The target is the putative HTH-type transcriptional regulator YtcD.

Target sequence: MLTIDNQNYICSLDYAVSLIKGKWKAVIICHLNDQSYRFLELHRKLSGISEKVLTEKLREMENDELVERISYPEIPPRVEYRLTALGLMLFKVLYSLQLWGDDYIAYKSERPEFTKQP

Starting nanobody, numbered sequentially along the chain: QVQLVESGGGLVQPGGSLRLSCAASGFTLSKFDNYWVRQAPGKGPEWLSHMSYDGSDIKYTDSVKGRFTISRDNAKNTLYLQMNSLKPDDTAVYYCVAFNDRIGGTTYWGQGTQVTVSS

Backbone model:
């Protein structure tokens, strides 16, 4: 039992999963893996996410110290997002999960029931 | 509609102080990153200071650090620049700038206010 910020977690895995829960955070981290992006560049790469939801997820990941928002001292203004060192460490874990996911999909796609659509 | 209006400029002696104001209308200033920029005669524009939209990140260019202070009153929707220990090299038109990276990189500029530091 772990208690962090007045919330209980079964173990460190439970806590780690909570940091990336939902549809978008893991995918955002994977898109930021190799460079920074402006907000609208990232939005264009994430088909189907609203600007409101992207704003919320980026703010949550900034608060968790996985993403940093960088305002450059320039004219015209420029703001970009990138992974922190901690965020990059998490990306490496997520990349391994993605490779496992690719293998799982390949294994299951040879089964008729796996590819059946509702 | 959308407007940024600077005020508080004028003529001041070296070593003096001025407080610039930038009143925003038609939009909420604290949803934008806020900047002060100046342009001296015959020179390009110079970034001076930045305040992030949530107020958590405040930066200054080296030439004004320690002398100028950026602040914002969200209730009045107004950005400020307190300028102390003014020098003749501070003579310029000062602009307020608001930037929202989430709306097409929307940038709003004020009309500028003249600051002249001279004996």
């Amino acid at each position: 039992m772990l208690t962090i910020d007045n919330q209980n977690y079964i173990c460190s895995l439970d806590y780690a999963v909570s940091l990336i829960k939902g549809k978008w955070k893991a995918v955002i981290i994977c898109h930021l893996n190799d460079q920074s992006y402006r907000f609208l560049e990232l939005h264009r790469k994430l088909s189907g996410i609203s600007e409101k939801v992207l704003t919320e997820k980026l703010r949550e990941m900034e608060n968790d110290e996985l993403v940093e928002r960088i305002s450059y001292p320039e004219i015209p203004p420029r703001v970009e997002y990138r992974l922190t060192a901690l965020g990059l460490m998490l990306f490496k874990v997520l990349y391994s999960l993605q490779l496992w996911g690719d293998d799982y999909i390949a294994y299951k796609s040879e089964r008729p029931e796996f590819t059946k659509q509702p | 509609q959308v407007q940024l209006v600077e005020s508080g400029g004028g003529l001041v002696q070296p070593g003096g102080s001025l407080r610039l104001s930038c009143a925003a209308s038609g939009f909420t200033l604290s949803k934008f990153d806020n900047y002060w920029v100046r342009q001296a005669p015959g020179k390009g524009p110079e970034w001076l200071s930045h305040m992030s939209y949530d107020g958590s990140d405040i930066k200054y260019t080296d030439s004004v650090k320690g002398r100028f202070t950026i602040s914002r009153d969200n209730a009045k929707n107004t950005l400020y620049l307190q300028m102390n220990s003014l020098k003749p090299d501070d003579t310029a038109v000062y602009y307020c700038v608001a930037f929202n990276d989430r709306i097409g990189g929307t940038t709003y500029w004020g009309q500028g206010t003249q600051v002249t530091v001279s004996s």

All structures here are predictions, and every binding outcome is computed from them rather than measured.

## Round 1: F99N and R102L

Predicted affinity for the variant with F99N and R102L falls sharply. In the starting design, which serves as the reference, Phe99 of CDR3 rests against target Pro77 and Val79, while Arg102 lies against target Phe39 and Thr55, near the like-charged Arg69. The variant cannot be placed reliably on the target, so its contacts are unknown, and the loss cannot be assigned to either edit.

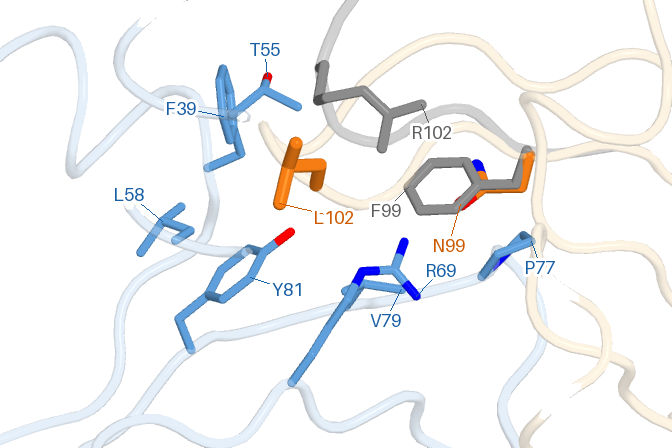
F99N and R102L are overlaid on the reference pose, with old side chains in gray, new ones in orange and target residues, including Phe39, Pro77 and Val79, in blue. Only one of the repeated predictions is pictured each time, with dashes for its possible hydrogen bonds; the text follows the consensus of the predictions, so the two can differ.

## Round 2: D101L

The predicted binding outlook for D101L is strongly negative. Binder Asp101, in CDR3, forms a salt bridge with target Arg69, hydrogen-bonds to Tyr81 and sits against Phe39 and Val79. Leucine can supply neither polar interaction, which probably explains why no dependable binding mode emerges.

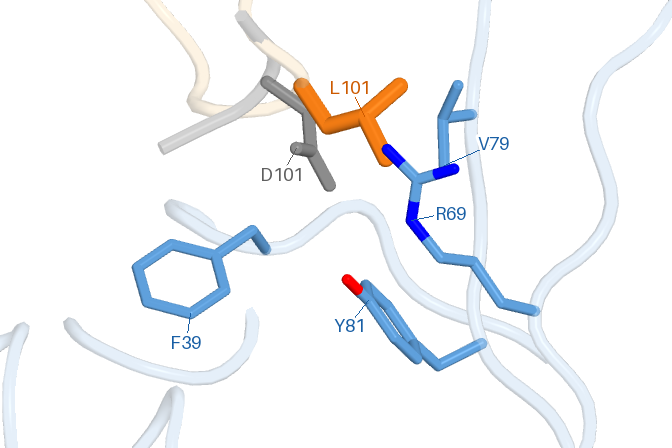
D101L is superimposed on the reference pose beside target Phe39, Arg69, Val79 and Tyr81.

## Round 3: D101L and T107L

The pair D101L and T107L is predicted to underperform the reference by a wide margin. Thr107 in the binder's CDR3 only grazes target Pro77, and a larger hydrophobic residue there does not compensate for losing Asp101. The complex again remains uncertain, leaving the separate effect of T107L unknown.

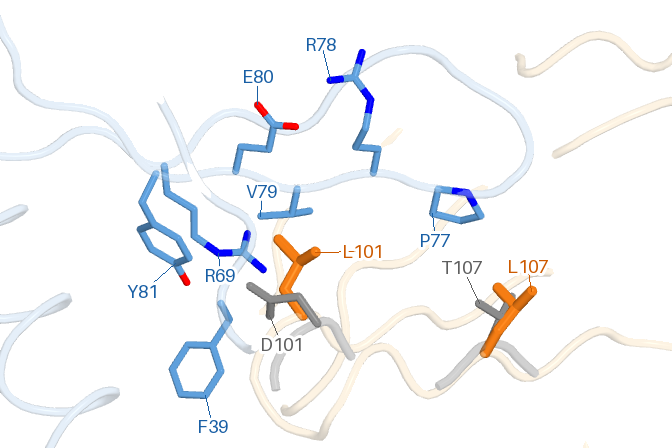
D101L and T107L are laid onto the reference pose, with target residues including Arg69, Pro77 and Tyr81.

## Round 4: N34T

The binder with N34T is expected to bind about as avidly as the reference. Neither asparagine nor threonine at this CDR1 position keeps up a contact with the target, consistent with a neutral exchange. The reference is unchanged.

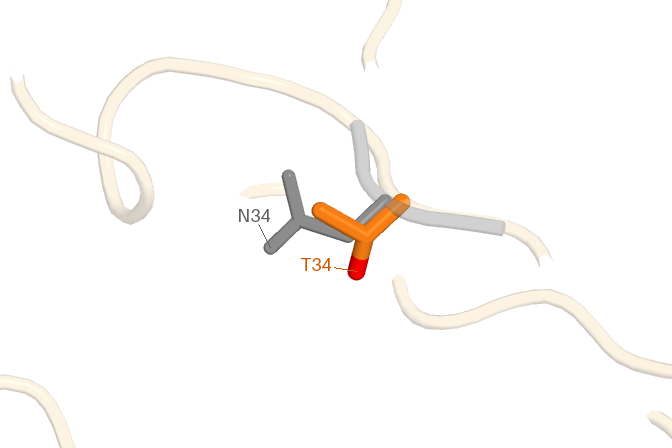
N34T is shown with no target residue near enough to be drawn.

## Round 5: D101T and I103G

Predicted affinity drops steeply with D101T and I103G. Threonine is polar but lacks the charge that pairs binder Asp101 with target Arg69. Binder Ile103 has no persistent partner, although glycine could make CDR3 more flexible. The lost salt bridge is a plausible cause, but the edits are not separated and the variant has no reliable placement.

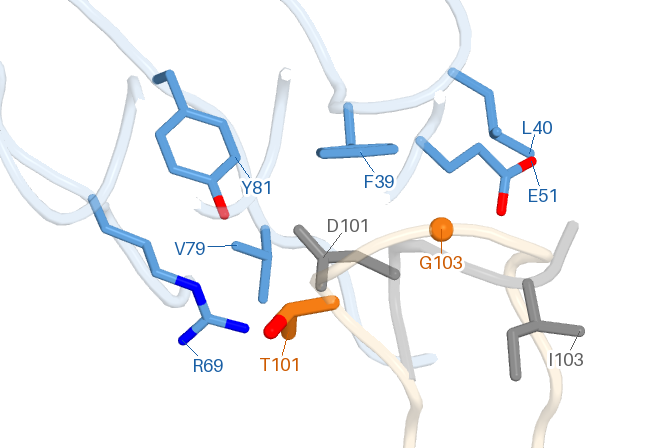
D101T and I103G are overlaid on the reference pose near target Phe39, Glu51, Arg69 and Tyr81.

## Round 6: D33S and D101P

For D33S with D101P, the computed outlook is very unfavorable. Asp33 in CDR1 and Asp101 in CDR3 both form salt bridges with target Arg69, so the edits remove both of its acidic partners. Proline may also distort the loop, though no trustworthy complex is available to show this.

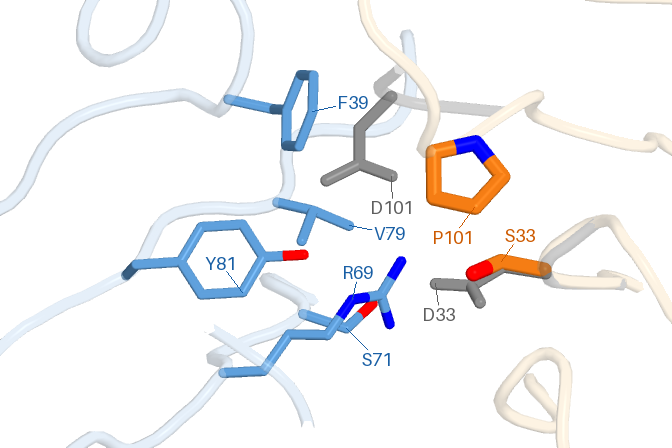
D33S and D101P are superimposed on the reference pose, with target Arg69, Ser71 and Tyr81 among the residues drawn.

## Round 7: D54Q and G104S

Together, D54Q and G104S outperform the reference in predicted binding. Asp54 in CDR2 has no lasting contact, whereas Gln54 lies against target Arg59; meanwhile binder Tyr53 loses its hydrogen bond to that arginine. Ser104 in CDR3, like the glycine it replaces, only brushes target Leu40.

The gain may reflect the new glutamine contact or the removal of a negative charge near target Glu62, but neither edit is isolated. Both are carried forward in the new reference.

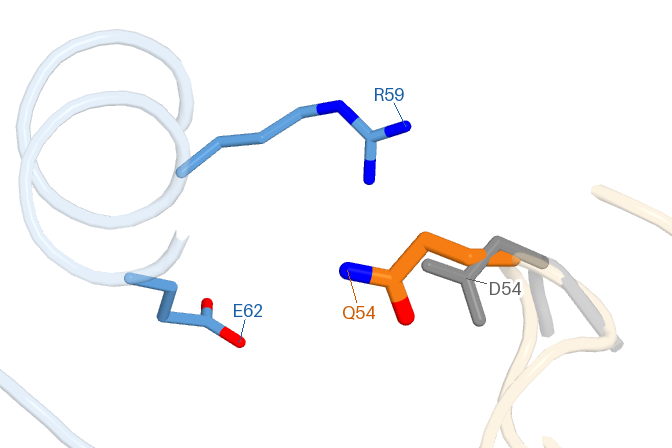
D54Q is shown with target Arg59 and Glu62.

## Round 8: Y53R and F99L

The binder with Y53R and F99L is expected to bind far less avidly than the reference. Tyr53 in CDR2 leans on target Arg69, where an arginine could be repelled, and Leu99 lacks the flat ring that covers target Pro77 and Val79. Either change could be responsible, and the new contacts cannot be modelled with confidence.

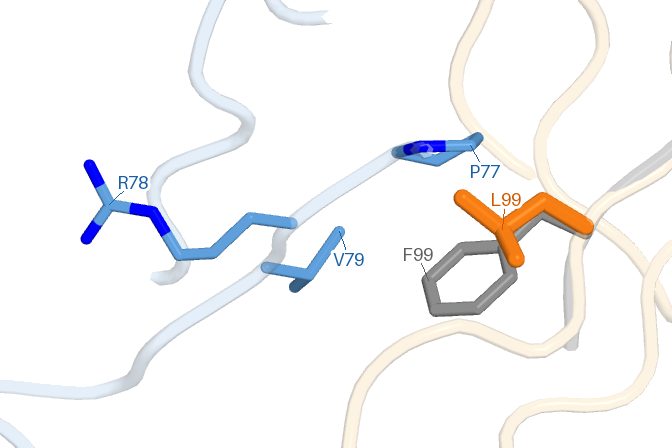
F99L is laid onto the reference pose beside target Pro77, Arg78 and Val79.

## Round 9: D101W

Predicted affinity for the D101W variant goes down markedly. In the reference, binder Asp101 pairs with target Arg69 and touches Val79. Tryptophan removes the charge and adds considerable bulk, and the variant finds no convincing fit. Since the smaller leucine also fares badly, the missing carboxylate is the simpler explanation.

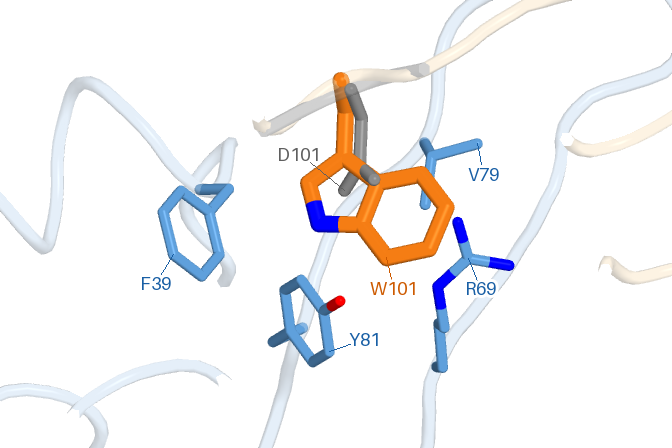
D101W is overlaid on the reference pose among target Phe39, Arg69, Val79 and Tyr81.

## Round 10: G105E

The predicted binding outlook for G105E is positive. Gly105 in CDR3 makes no sustained contact, but glutamate reaches target Arg38 and forms a salt bridge. The improvement belongs to this single edit, and probably comes from adding a charge pair without giving up an existing interaction. G105E joins the reference.

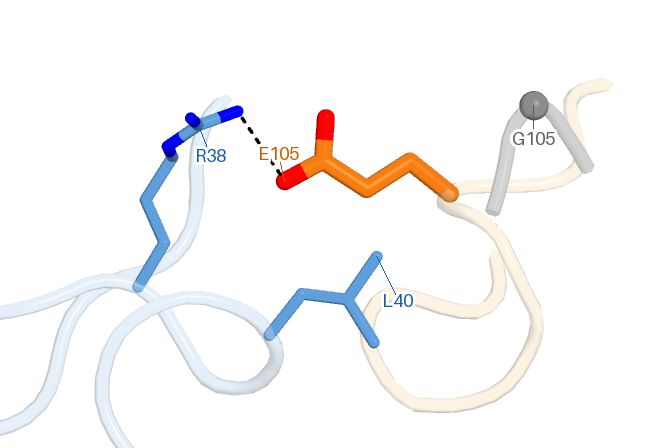
G105E is shown with target Arg38 and Leu40.

## Round 11: Y35H and D101L

The combination of Y35H and D101L falls far short of the reference in computed binding. Tyr35 in CDR1 hydrogen-bonds to target Ser71 and rests on Pro77, a span the shorter histidine may not cover. No reliable complex results, but D101L is already very damaging alone, so little can be inferred about His35.

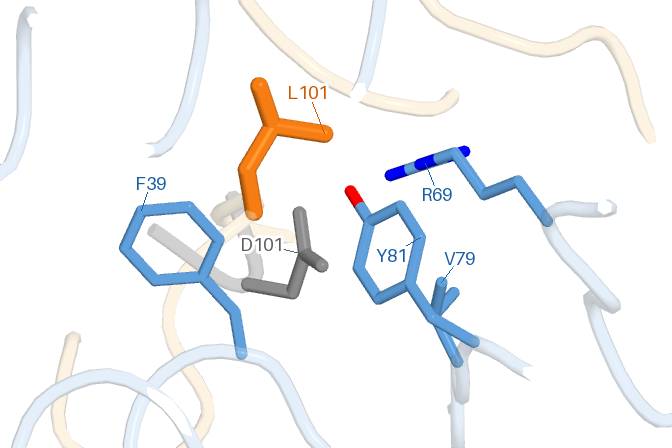
D101L is superimposed on the reference pose with target Phe39, Arg69, Val79 and Tyr81.

## Round 12: F99S

With F99S, the nanobody is predicted to bind much less avidly than the reference. A small polar serine replaces the ring that lies over target Pro77 and Val79, and the binding mode becomes uncertain. This edit isolates position 99 and suggests that the nonpolar patch needs a large hydrophobic partner, in keeping with the earlier variants carrying asparagine or leucine.

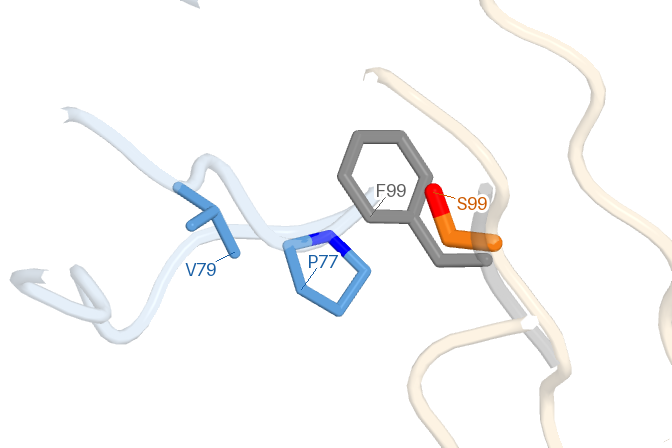
F99S is shown beside target Pro77 and Val79.

## Round 13: Q54D and R102F

Predicted affinity declines greatly with Q54D and R102F. Restoring binder Asp54 gives up the glutamine's now marginal contacts with target Arg59 and Glu62. Phe102 keeps the contact with target Phe39 and removes a positive charge near Arg69.

Elsewhere, binder Tyr53 gains packing against target Arg59, binder Lys59 hydrogen-bonds to the backbone of target Ser71, and binder Asp101 settles against target Tyr81. These apparently helpful changes do not account for the decline.

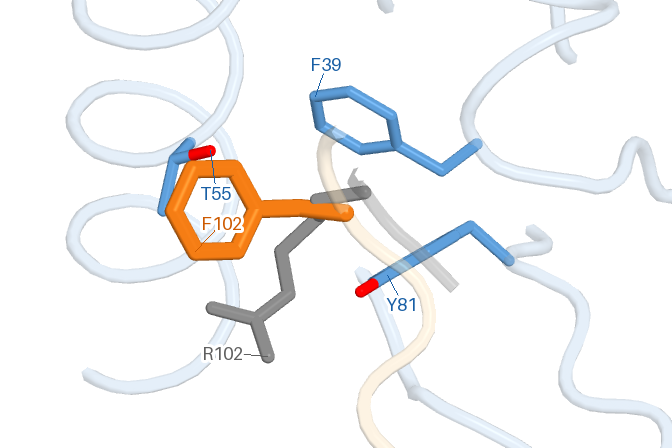
R102F is shown with target Phe39, Thr55 and Tyr81.

## Round 14: R102F

For R102F alone, the modelled outlook is strongly negative. Where the reference arginine meets target Phe39, the ring touches Phe39, Thr55 and Arg59. Binder Asp33 and Lys59 also gain hydrogen bonds to target Ser71, and binder Asp101 gains packing against target Tyr81.

The contacts again fail to explain the result, but R102F evidently suffices for a large loss. Neither extra contacts nor the removal of an apparent charge conflict guarantees a better design.

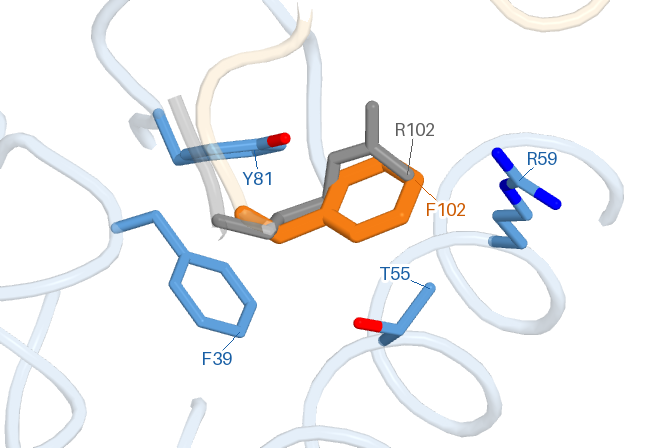
R102F is shown among target Phe39, Thr55, Arg59 and Tyr81.

## Round 15: N34T and I103N

The variant with N34T and I103N is predicted to outperform the reference. Binder position 34 still has no regular contact, and Asn103, like the isoleucine before it, only skims target Glu51, so the contacts offer no clear reason. The earlier neutrality of N34T hints at a role for I103N, but that comparison involves a different background. Both edits enter the reference.

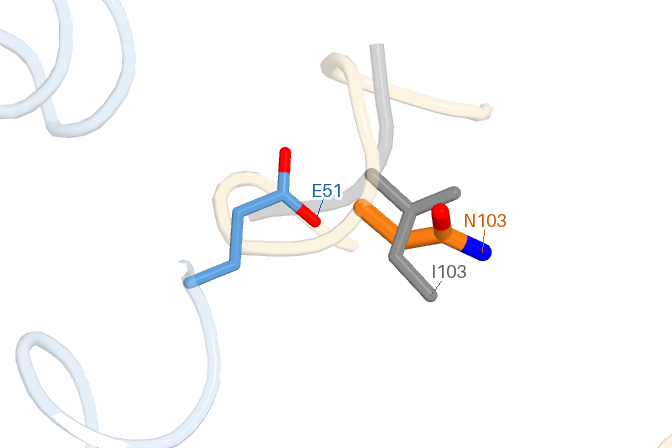
I103N is shown next to target Glu51.

## Round 16: Y35N and Y53E

The binder with Y35N and Y53E is expected to bind less avidly than the reference. Asn35 loses the tyrosine's hydrogen bond to target Ser71 and makes only glancing contact with Glu74 and Pro77. Glu53 trades packing against target Arg69 for a salt bridge with Arg59.

In addition, binder Arg102 now lies near the like-charged target Arg59, and binder Asp101 loses contact with target Phe39. The new salt bridge apparently cannot offset these combined costs.

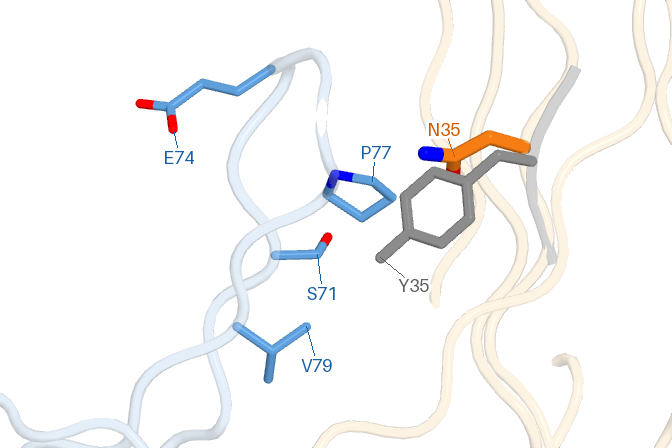
Y35N is shown with target Ser71, Glu74, Pro77 and Val79.

## Round 17: Q54S and R102I

Predicted affinity is much lower with Q54S and R102I. Binder Ser54 loses the faint contacts with target Arg59 and Glu62, while Ile102 preserves packing against target Phe39 and Thr55. Binder Tyr53 even gains packing and a hydrogen bond with target Arg59. The contacts leave the loss unexplained and the edits are not separated, although the result fits a preference for arginine at 102.

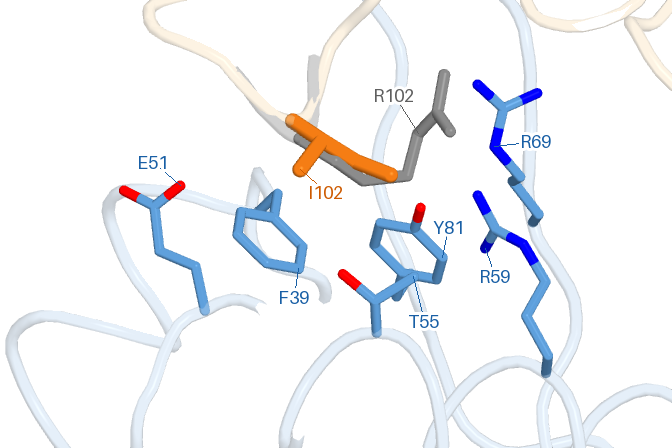
R102I is shown with target residues including Phe39, Thr55, Arg59 and Arg69.

## Round 18: D101Y

The computed binding outlook for D101Y is very poor. Tyrosine offers a ring and a hydroxyl to a site lined by target Phe39, Val79 and Tyr81, but cannot reproduce the aspartate's salt bridge with Arg69. As with every other replacement tried here, no credible complex is obtained.

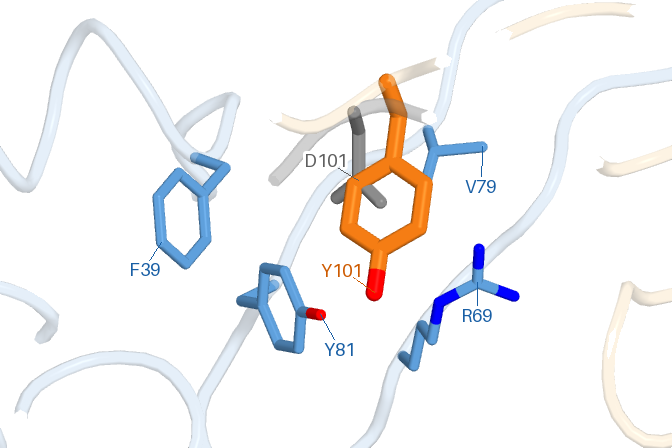
D101Y is laid onto the reference pose beside target Phe39, Arg69, Val79 and Tyr81.

## The resulting design and the preferences of YtcD

The best design is the reference established in round 15. It carries N34T, D54Q, I103N, G104S and G105E, has a confidently modelled interface, and is predicted to bind far better than the starting nanobody.

Final sequence: QVQLVESGGGLVQPGGSLRLSCAASGFTLSKFDTYWVRQAPGKGPEWLSHMSYQGSDIKYTDSVKGRFTISRDNAKNTLYLQMNSLKPDDTAVYYCVAFNDRNSETTYWGQGTQVTVSS

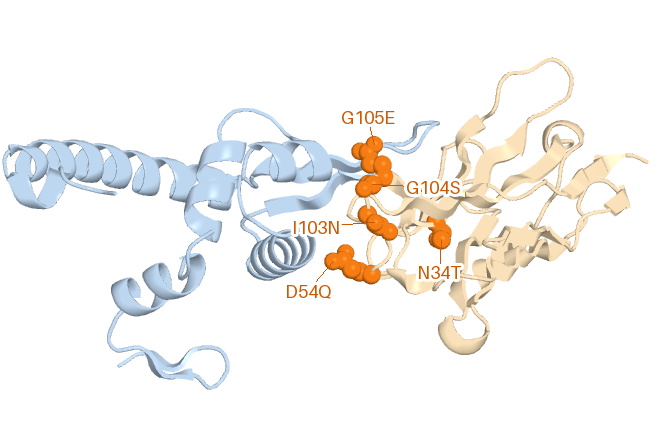
The whole final complex is shown with the target in pale blue, the binder in pale orange and the side chains that differ from the start as orange spheres.

The predictions favor acidic side chains facing two of the target's arginines: Asp33 and Asp101 against Arg69, and Glu105 against Arg38. Asp101, which also hydrogen-bonds to target Tyr81, is the best-supported requirement. They also favor aromatic cover of the patch around target Pro77 and Val79, clearly by Phe99 and, on the evidence of paired edits only, by Tyr35. Support for Tyr53 against target Arg69 is similarly indirect. Binder position 102 does best as arginine, despite the nearby positive charge.

Framework residues Val37, Pro45, Trp47 and Trp109 provide a hydrophobic seat for target Ile75, and binder His50 contacts target Ser71, although no edit tests these positions. The predictions argue against uncharged replacements for Asp101, smaller residues at 99 and hydrophobic residues at 102. They favor keeping this core intact and placing polar or suitably charged side chains at loop positions that make little contact, as in the variants that introduce Gln54 with Ser104, Thr34 with Asn103, and Glu105.